# Sequence changes in a minibinder against a BtpA/SgcQ family protein

The target was a bacterial BtpA/SgcQ family protein.

Target sequence: MFPRLTGMVHLGALPGAPGFRDDFDSVVEAAVKDAGMLESAGFDGLMIENYGDVPFFADRVPAITVAAMTAAVQAISDAVDIPFGVNVLRNDGESALAVAAVTGAAFIRVNVLSGAMQTDQGLITGRAADLARQRRALGLEVGIFADVFVKHAVPPPGLTIAQAAIDTWERGLADALIVSGAGTGEEPDVGDLHRVRVAVPDAHLLIGSGARVENVAGLLEVANGVIAGTALKRDHVTTAPVDVEQARLFIEAAS

Starting binder: MTKEEELKAAYRKAVEEDDAEALWKVVKEVKANGLVDSMKAFFEEEAKKSKDPYSLEHLNLRFFR

Folding the sequences together gives this model.
């Protein structure tokens, strides 16, 4: 069963990233602290991602990033008992599956599973066929959670969100669909969210951005769950540490 | 007006306005009132009015499969 309430663990810049500050131990320690606070607040799961590695590679990160993600994710796994997932930004699902295979992650997030999106990394195309075969070849029970019209991106002209959702769910074989707003911390357009729900009524649907104390109950009337990040941080700043009081208020509002 | 007649009118308005949120609310009420079976033929006939497989009336049929 996939988590209903998932908290984001945003990793600081990893070795090899432009923003790395030569202290990987501190990056891991901060991540473990955030994960522990999210668990103690009552989150059902975690999503761990290399958010600090701007600017991102489109579809393949260097080996040092995979090694660093694996170490950080394993440290989190050792510290919490709730299920967790891995997102290797921007769209490196193959590396995310590899990390999951050795750390026990229950799911991965991919920004583009099917079709294509125009992004600040250029054109990103889905690799559903490769990911499905890799998962089977490794014997994994890892869920693939796919964004539909991922934030910070523009779809091809003429592609509707309903068509993208149906393709990703039925042809890309996603295990869950994620609907977000246009950018970090922004909630989805209400019309888009409902159109996706209508288009894929049986899909496990997640809110991928902009869930807040004020709106989470309403979002959960349509979606099966939420992935919360910015709302749980000190002063609602995405790069700040998790604020356990904000996280508890979020859990209370979602109940 | 009967509940079924009210829901048909709300459905037609939602489709005419391309309002997915309103359509979702209609579907929830159809299910809550036990009207899925009685309204299925209505939904199927409404979908025939559009050739667009991604129109709200075509997407709506996916709820009742």
């Amino acid at each position: 069963m996939f988590p209903r309430l998932t908290g984001m663990v945003h990793l600081g810049a990893l070795p090899g990233a432009p923003g790395f500050r030569d202290d990987f131990d501190s990056v891991v320690e901060a991540a473990v602290k955030d994960a522990g606070m999210l668990e103690s607040a009552g989150f059902d799961g975690l999503m761990i991602e290399n958010y600090g590695d701007v600017p991102f590679f489109a579809d393949r990160v260097p080996a040092i990033t995979v090694a660093a993600m694996t170490a950080a994710v394993q440290a989190i796994s050792d510290a919490v008992d709730i299920p967790f997932g891995v997102n290797v930004l921007r769209n490196d699902g193959e590396s995310a599956l590899a990390v999951a295979a050795v750390t026990g992650a229950a799911f991965i997030r991919v920004n583009v599973l099917s079709g294509a999106m125009q992004t600040d990394q250029g054109l990103i195309t889905g690799r559903a066929a490769d990911l499905a075969r890799q998962r089977r070849a490794l014997g994994l029970e890892v869920g693939i959670f796919a964004d539909v019209f991922v934030k910070h991106a523009v779809p091809p002209p003429g592609l509707t969100i309903a068509q993208a959702a149906i393709d990703t769910w039925e042809r890309g074989l996603a295990d869950a669909l994620i609907v977000s707003g246009a950018g970090t911390g922004e909630e989805p357009d209400v019309g888009d969210l409902h159109r996706v729900r209508v288009a894929v009524p049986d899909a496990h649907l997640l809110i991928g951005s902009g869930a807040r104390v004020e709106n989470v109950a309403g979002l959960l009337e349509v979606a099966n769950g939420v992935i919360a990040g910015t709302a749980l941080k000190r002063d609602h700043v995405t790069t700040a540490p998790v604020d356990v009081e904000q996280a508890r208020l979020f859990i209370e509002a979602a109940s | 007006m009967t509940k079924e007649e009210e829901l048909k009118a709300a459905y037609r308005k939602a489709v005419e306005e391309d309002d997915a949120e309103a359509l979702w609310k209609v579907v929830k009420e159809v299910k809550a009132n036990g009207l899925v079976d009685s309204m299925k033929a209505f939904f199927e006939e409404e979908a025939k009015k559009s050739k667009d497989p991604y129109s709200l009336e075509h997407l709506n049929l996916r709820f009742f499969r």

All structures and binding effects described here were computed predictions, and none was measured at the bench.

## 1. D37E

The D37E mutant's predicted engagement with the target remained about steady. Binder position 37, in helix 3, had no lasting target contact with either acidic side chain. The starting design remained the current lead.

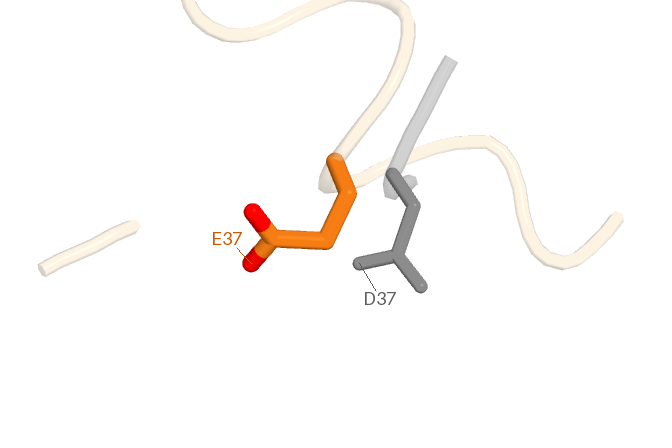
D37E, with the old side chain gray and the new one orange; target residues, blue in close-ups, are too distant to appear. Each close-up shows one of several predicted models, with close polar atoms joined by dashes; the discussion ignores those that don't recur across predictions.

## 2. D18H+L56E+L59I

Judged against the current lead, D18H+L56E+L59I diminished predicted binding. In a binder loop, H18 kept the backbone hydrogen bond to target R195 but lost the aspartate's salt bridge. In helix 4, E56 replaced leucine's packing against R195 with a salt bridge, while I59 still met target A162 and A199. Contacts shifted elsewhere too, with binder Y54 losing target I166, so no single change could be blamed.

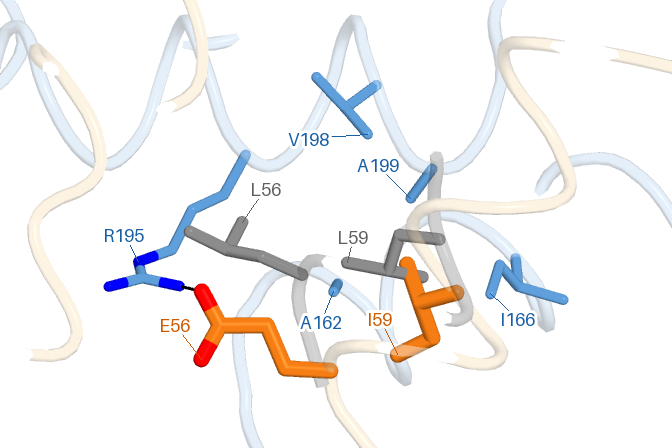
L59I and L56E beside target A162, I166, R195, V198 and A199.

## 3. Y54L

Modelled engagement of the target waned sharply with Y54L. The binder's loop tyrosine had rested against target Q163 and I166, whereas leucine reached only Q163. A hydrophobic side chain alone apparently could not replace the long, flat ring.

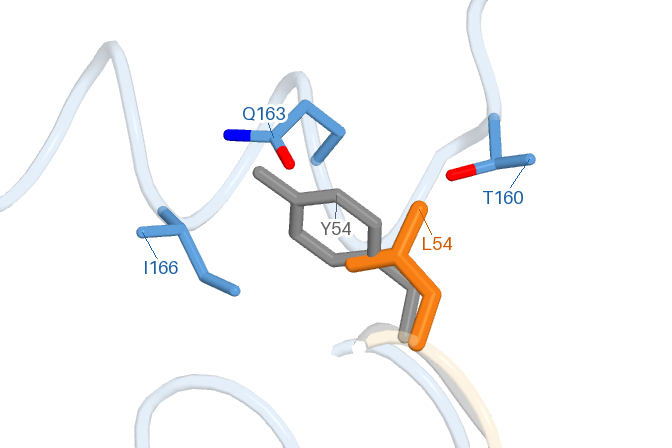
Y54L with target T160, Q163 and I166.

## 4. Y54I+L59M+R62Y

As I read the prediction, Y54I+L59M+R62Y was a large loss for binding. The mutant could not be placed reliably on the target. Besides removing the Y54 ring, it altered binder L59, which had contacted target A162 and A199. It also removed binder R62, which had lain against target I166 and A199, paired with E170 and hydrogen-bonded to the A199 backbone. Tyrosine cannot supply that charge pair, though the individual effects were not separated.

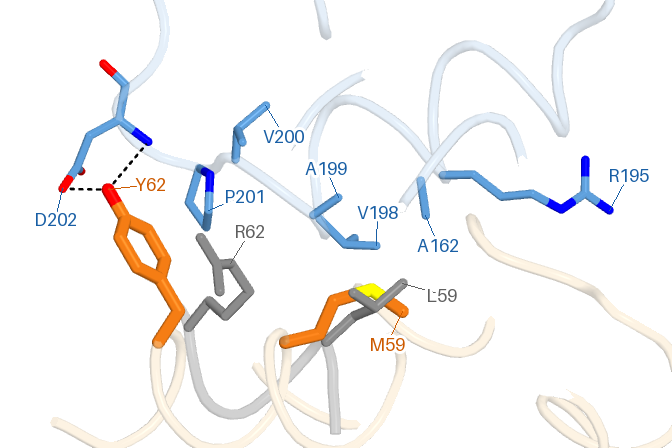
R62Y and L59M near target A162, R195, A199 and P201.

## 5. Y54T

The binder with Y54T was expected to bind less avidly than the current lead. Threonine only grazed target T160, Q163 and R195, and was probably too short to reproduce the ring's packing against Q163 and I166.

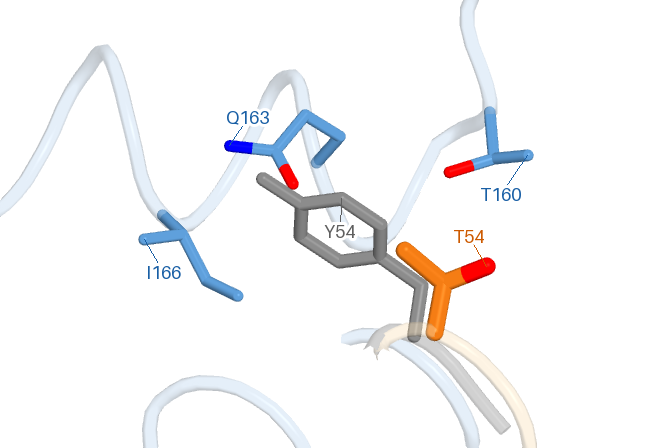
Y54T with target T160, Q163 and I166.

## 6. W24Y

Once W24Y was made, the predicted interaction strengthened, and this mutant became the current lead. In binder helix 2, tryptophan had leaned on target H194 and R197. Tyrosine kept both and also reached V198 and V222, suggesting that the smaller ring settled more closely against these nonpolar side chains.

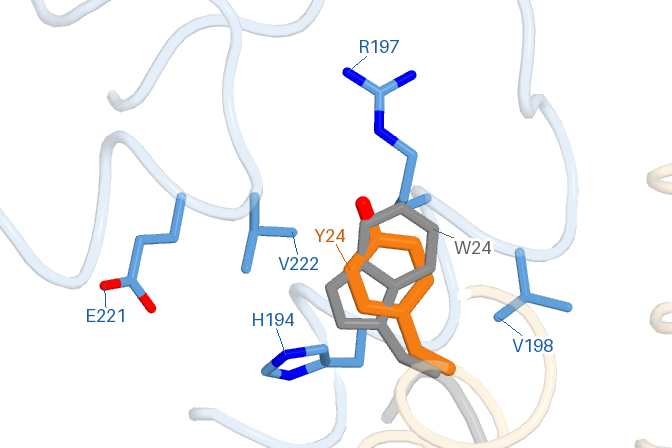
W24Y among target H194, R197, V198, E221 and V222.

## 7. Y54N

The Y54N mutant's engagement with the target faded in the prediction. Like threonine, asparagine traded firm contact with target Q163 and I166 for glancing contact with T160, Q163 and R195. Binder R62 also slipped off target P201. A small polar residue again seemed a poor substitute for the ring.

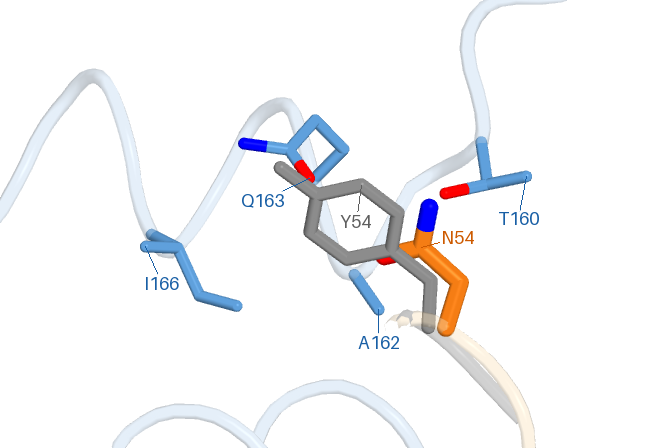
Y54N with target T160, A162, Q163 and I166.

## 8. E57P

Compared with the current lead, E57P made no appreciable difference to computed binding and was not kept. Neither residue held a target contact from this site in binder helix 4. Proline often disturbs helices, but no penalty was evident here.

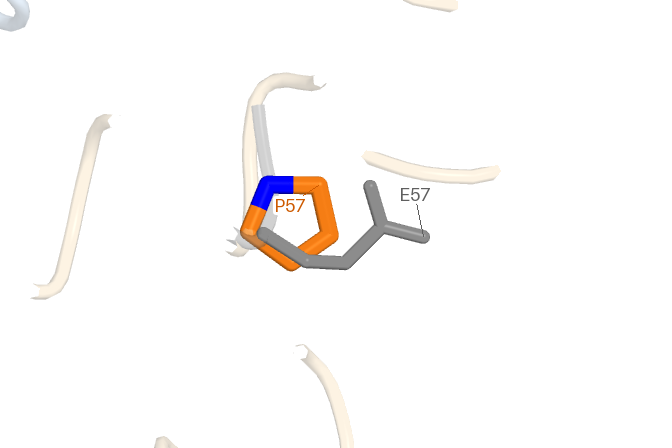
E57P, with no target residue near enough to draw.

## 9. D18W+Y24V+R62M

Predicted engagement by the D18W+Y24V+R62M mutant fell steeply, and no dependable bound arrangement emerged. The changes removed the charged partners of target R195 and E170, along with the ring that had met target H194, R197, V198 and V222. Any of these losses might have contributed.

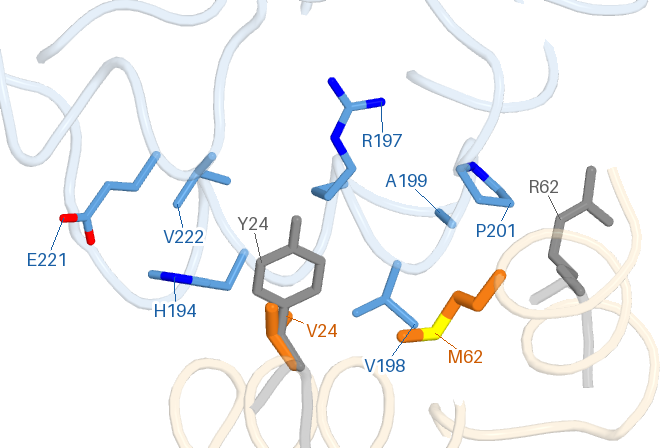
Y24V and R62M laid onto the earlier design's pose, near target H194, R197, V198, A199, P201 and V222.

## 10. E21D+Y24F+R62K

By my reading, E21D+Y24F+R62K was a major loss for predicted binding, leaving the binder's placement uncertain. Each change was conservative, yet aspartate shortened a side chain that had met target V190 and H194, phenylalanine lacked the hydroxyl of binder Y24, and lysine lacked the guanidinium group of binder R62. Exact reach or hydrogen bonding may have mattered at one or more of these sites.

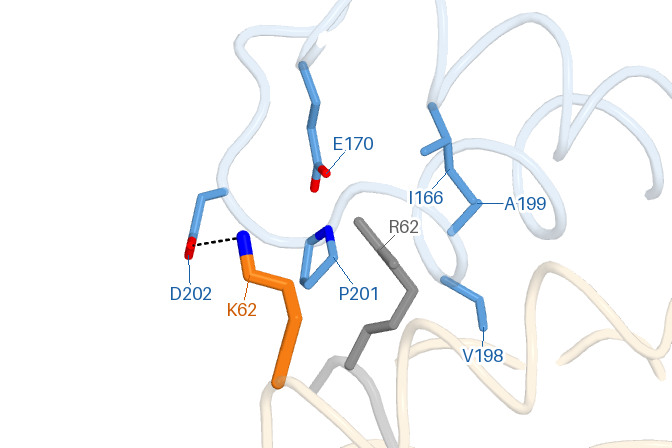
R62K near target I166, E170, A199 and P201.

## 11. V26A+L35Y

The binder with V26A+L35Y was predicted to bind more avidly and became the current lead. Neither position, in helices 2 and 3 respectively, made steady target contact before or after. Binder Y24, R62 and F63 even lost contact with target V222, P201 and V198, respectively. The contacts did not explain the gain.

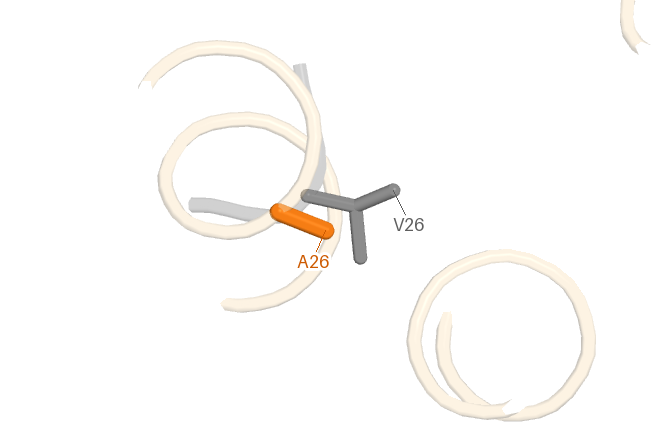
V26A, with no target residue in drawing range.

## 12. T2Y+K3T

With T2Y+K3T in place, the modelled interaction was severely undermined. Both positions lay at the binder's N-terminus, leading into helix 1, and neither had held a target contact. The mutant had no reliable placement, for reasons the contacts did not reveal.

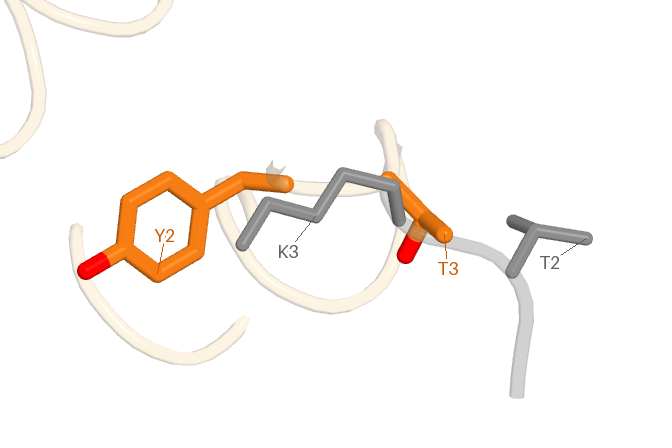
T2Y and K3T laid onto the earlier design's pose, with no target residue close enough to show.

## 13. Y54T+L56Q+R65Y

The Y54T+L56Q+R65Y mutant's computed engagement faded markedly. Binder T54 lost target I166 and merely brushed Q163, Q56 gave up leucine's contact with target R195, and Y65 lost the terminal arginine's salt bridge to target D202. Packing along binder helix 2 also rearranged. Y54T had been unfavorable alone and probably accounted for part of the decline.

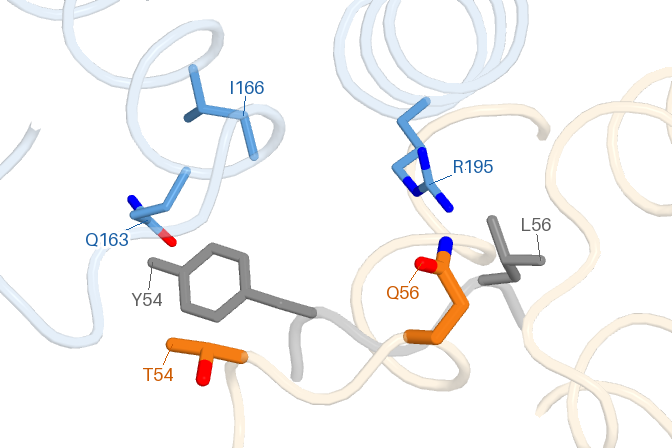
Y54T and L56Q with target Q163, I166 and R195.

## 14. A20K+L56Y+R62W

Against the current lead, A20K+L56Y+R62W greatly diminished predicted binding and gave no trustworthy complex. Binder A20 had nestled against target H194 and R195, and binder L56 against R195. Larger residues could have crowded that surface, with lysine adding charge repulsion, while W62 could not form the salt bridge to target E170.

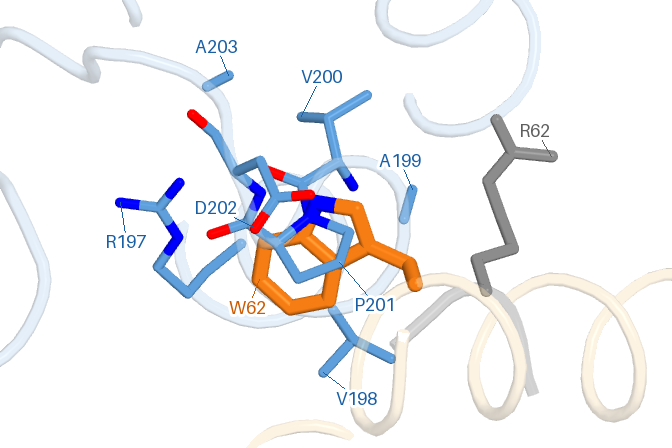
R62W laid onto the earlier design's pose, beside target R197 through A203.

## 15. A32K+N60L

Engagement by the A32K+N60L mutant was predicted to drop steeply, and its position on the target was unresolved. Binder A32, in helix 2, had made no lasting contact, and N60, in helix 4, had only skimmed target V198. Such sparse contacts offered no explanation.

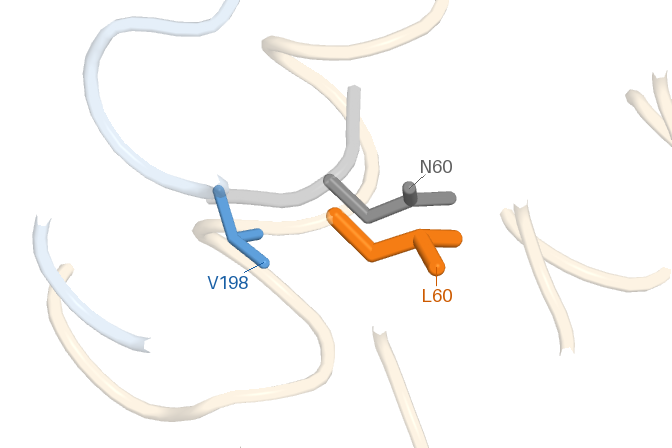
N60L beside target V198.

## 16. V27L+K51G+N60A

I read V27L+K51G+N60A as a gain for predicted binding, and it became the current lead. In binder helix 2, L27 reached target V198, which the shorter valine had not. Loop residue G51 stayed off the target, and A60, like asparagine, only brushed V198. Binder A20 gained target G191 and F63 regained V198, while L23 lost V198 and L56 lost R195. Leucine's hydrophobic reach was a plausible cause but was not tested alone.

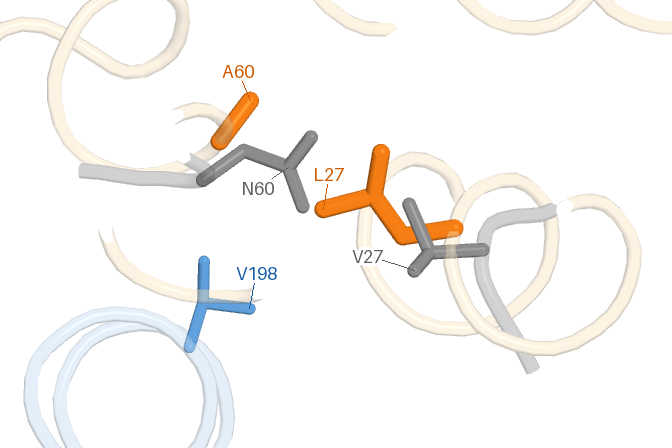
V27L and N60A beside target V198.

## 17. L27F+R65L

The binder with L27F+R65L was expected to bind far less avidly than the current lead. F27 still met target V198, while L65 lost what was by then only a faint arginine contact with target E170. Extra bulk or lost charge might have mattered, but the contacts changed too little to explain so large a drop.

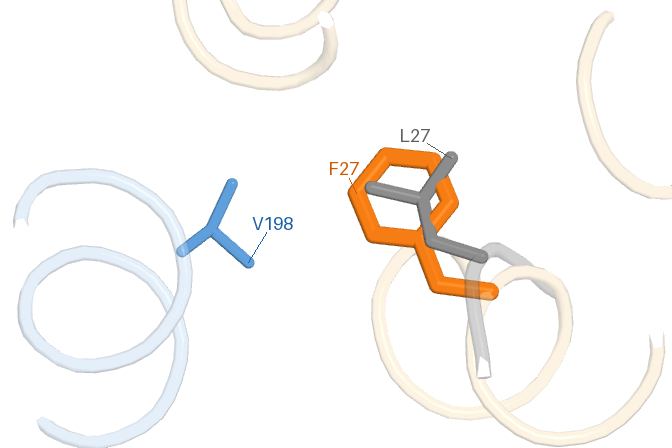
L27F beside target V198.

## 18. E21H

Once E21H was made, the computed interaction weakened, and the change was dropped. In binder helix 2, histidine lay against target V190 and H194 just as glutamate had. The contacts gave no reason, though losing a negative charge near this arginine-bearing target helix may have been costly.

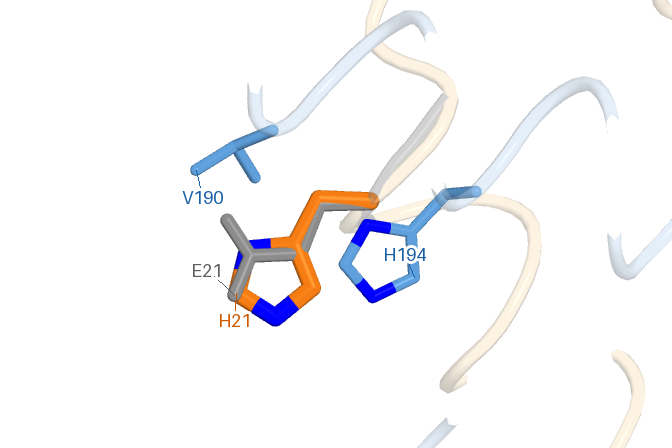
E21H with target V190 and H194.

## The final design

The best design was mutant 16, which carried W24Y+V26A+V27L+L35Y+K51G+N60A and was predicted to bind far better than the start, with a confidently modelled interface.

Final sequence: MTKEEELKAAYRKAVEEDDAEALYKALKEVKANGYVDSMKAFFEEEAKKSGDPYSLEHLALRFFR

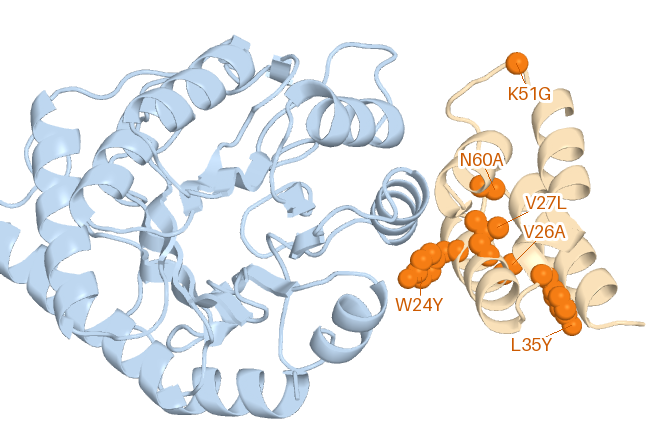
The final complex, with the target pale blue, the binder pale orange and side chains that differ from the start as orange spheres.

## What the target wants from a binder

The predictions favored close packing around target H194, V198 and A199, together with charge pairs. Binder helix 2 supplied a small A20 against target G191, H194 and R195, E21 against V190 and H194, and an aliphatic L27 against V198. Single changes favored glutamate over histidine at binder position 21, tyrosine over tryptophan at 24, and tyrosine over leucine, threonine or asparagine at 54, where the ring covered target Q163 and I166.

In helix 4, hydrophobic L59 met target A162, R195 and A199, and F63 met V198 and P201. Binder D18 paired with target R195, while binder R62 paired with target E170 and bonded to the A199 backbone. Every mutant replacing D18 or R62 fared worse, though always alongside other changes.

The predictions therefore favored keeping both tyrosines and both charge pairs, and more tentatively, avoiding further bulk at binder positions 20 and 27. Changes away from the interface could not be assumed harmless, since their predicted effects ranged from a gain to a large loss.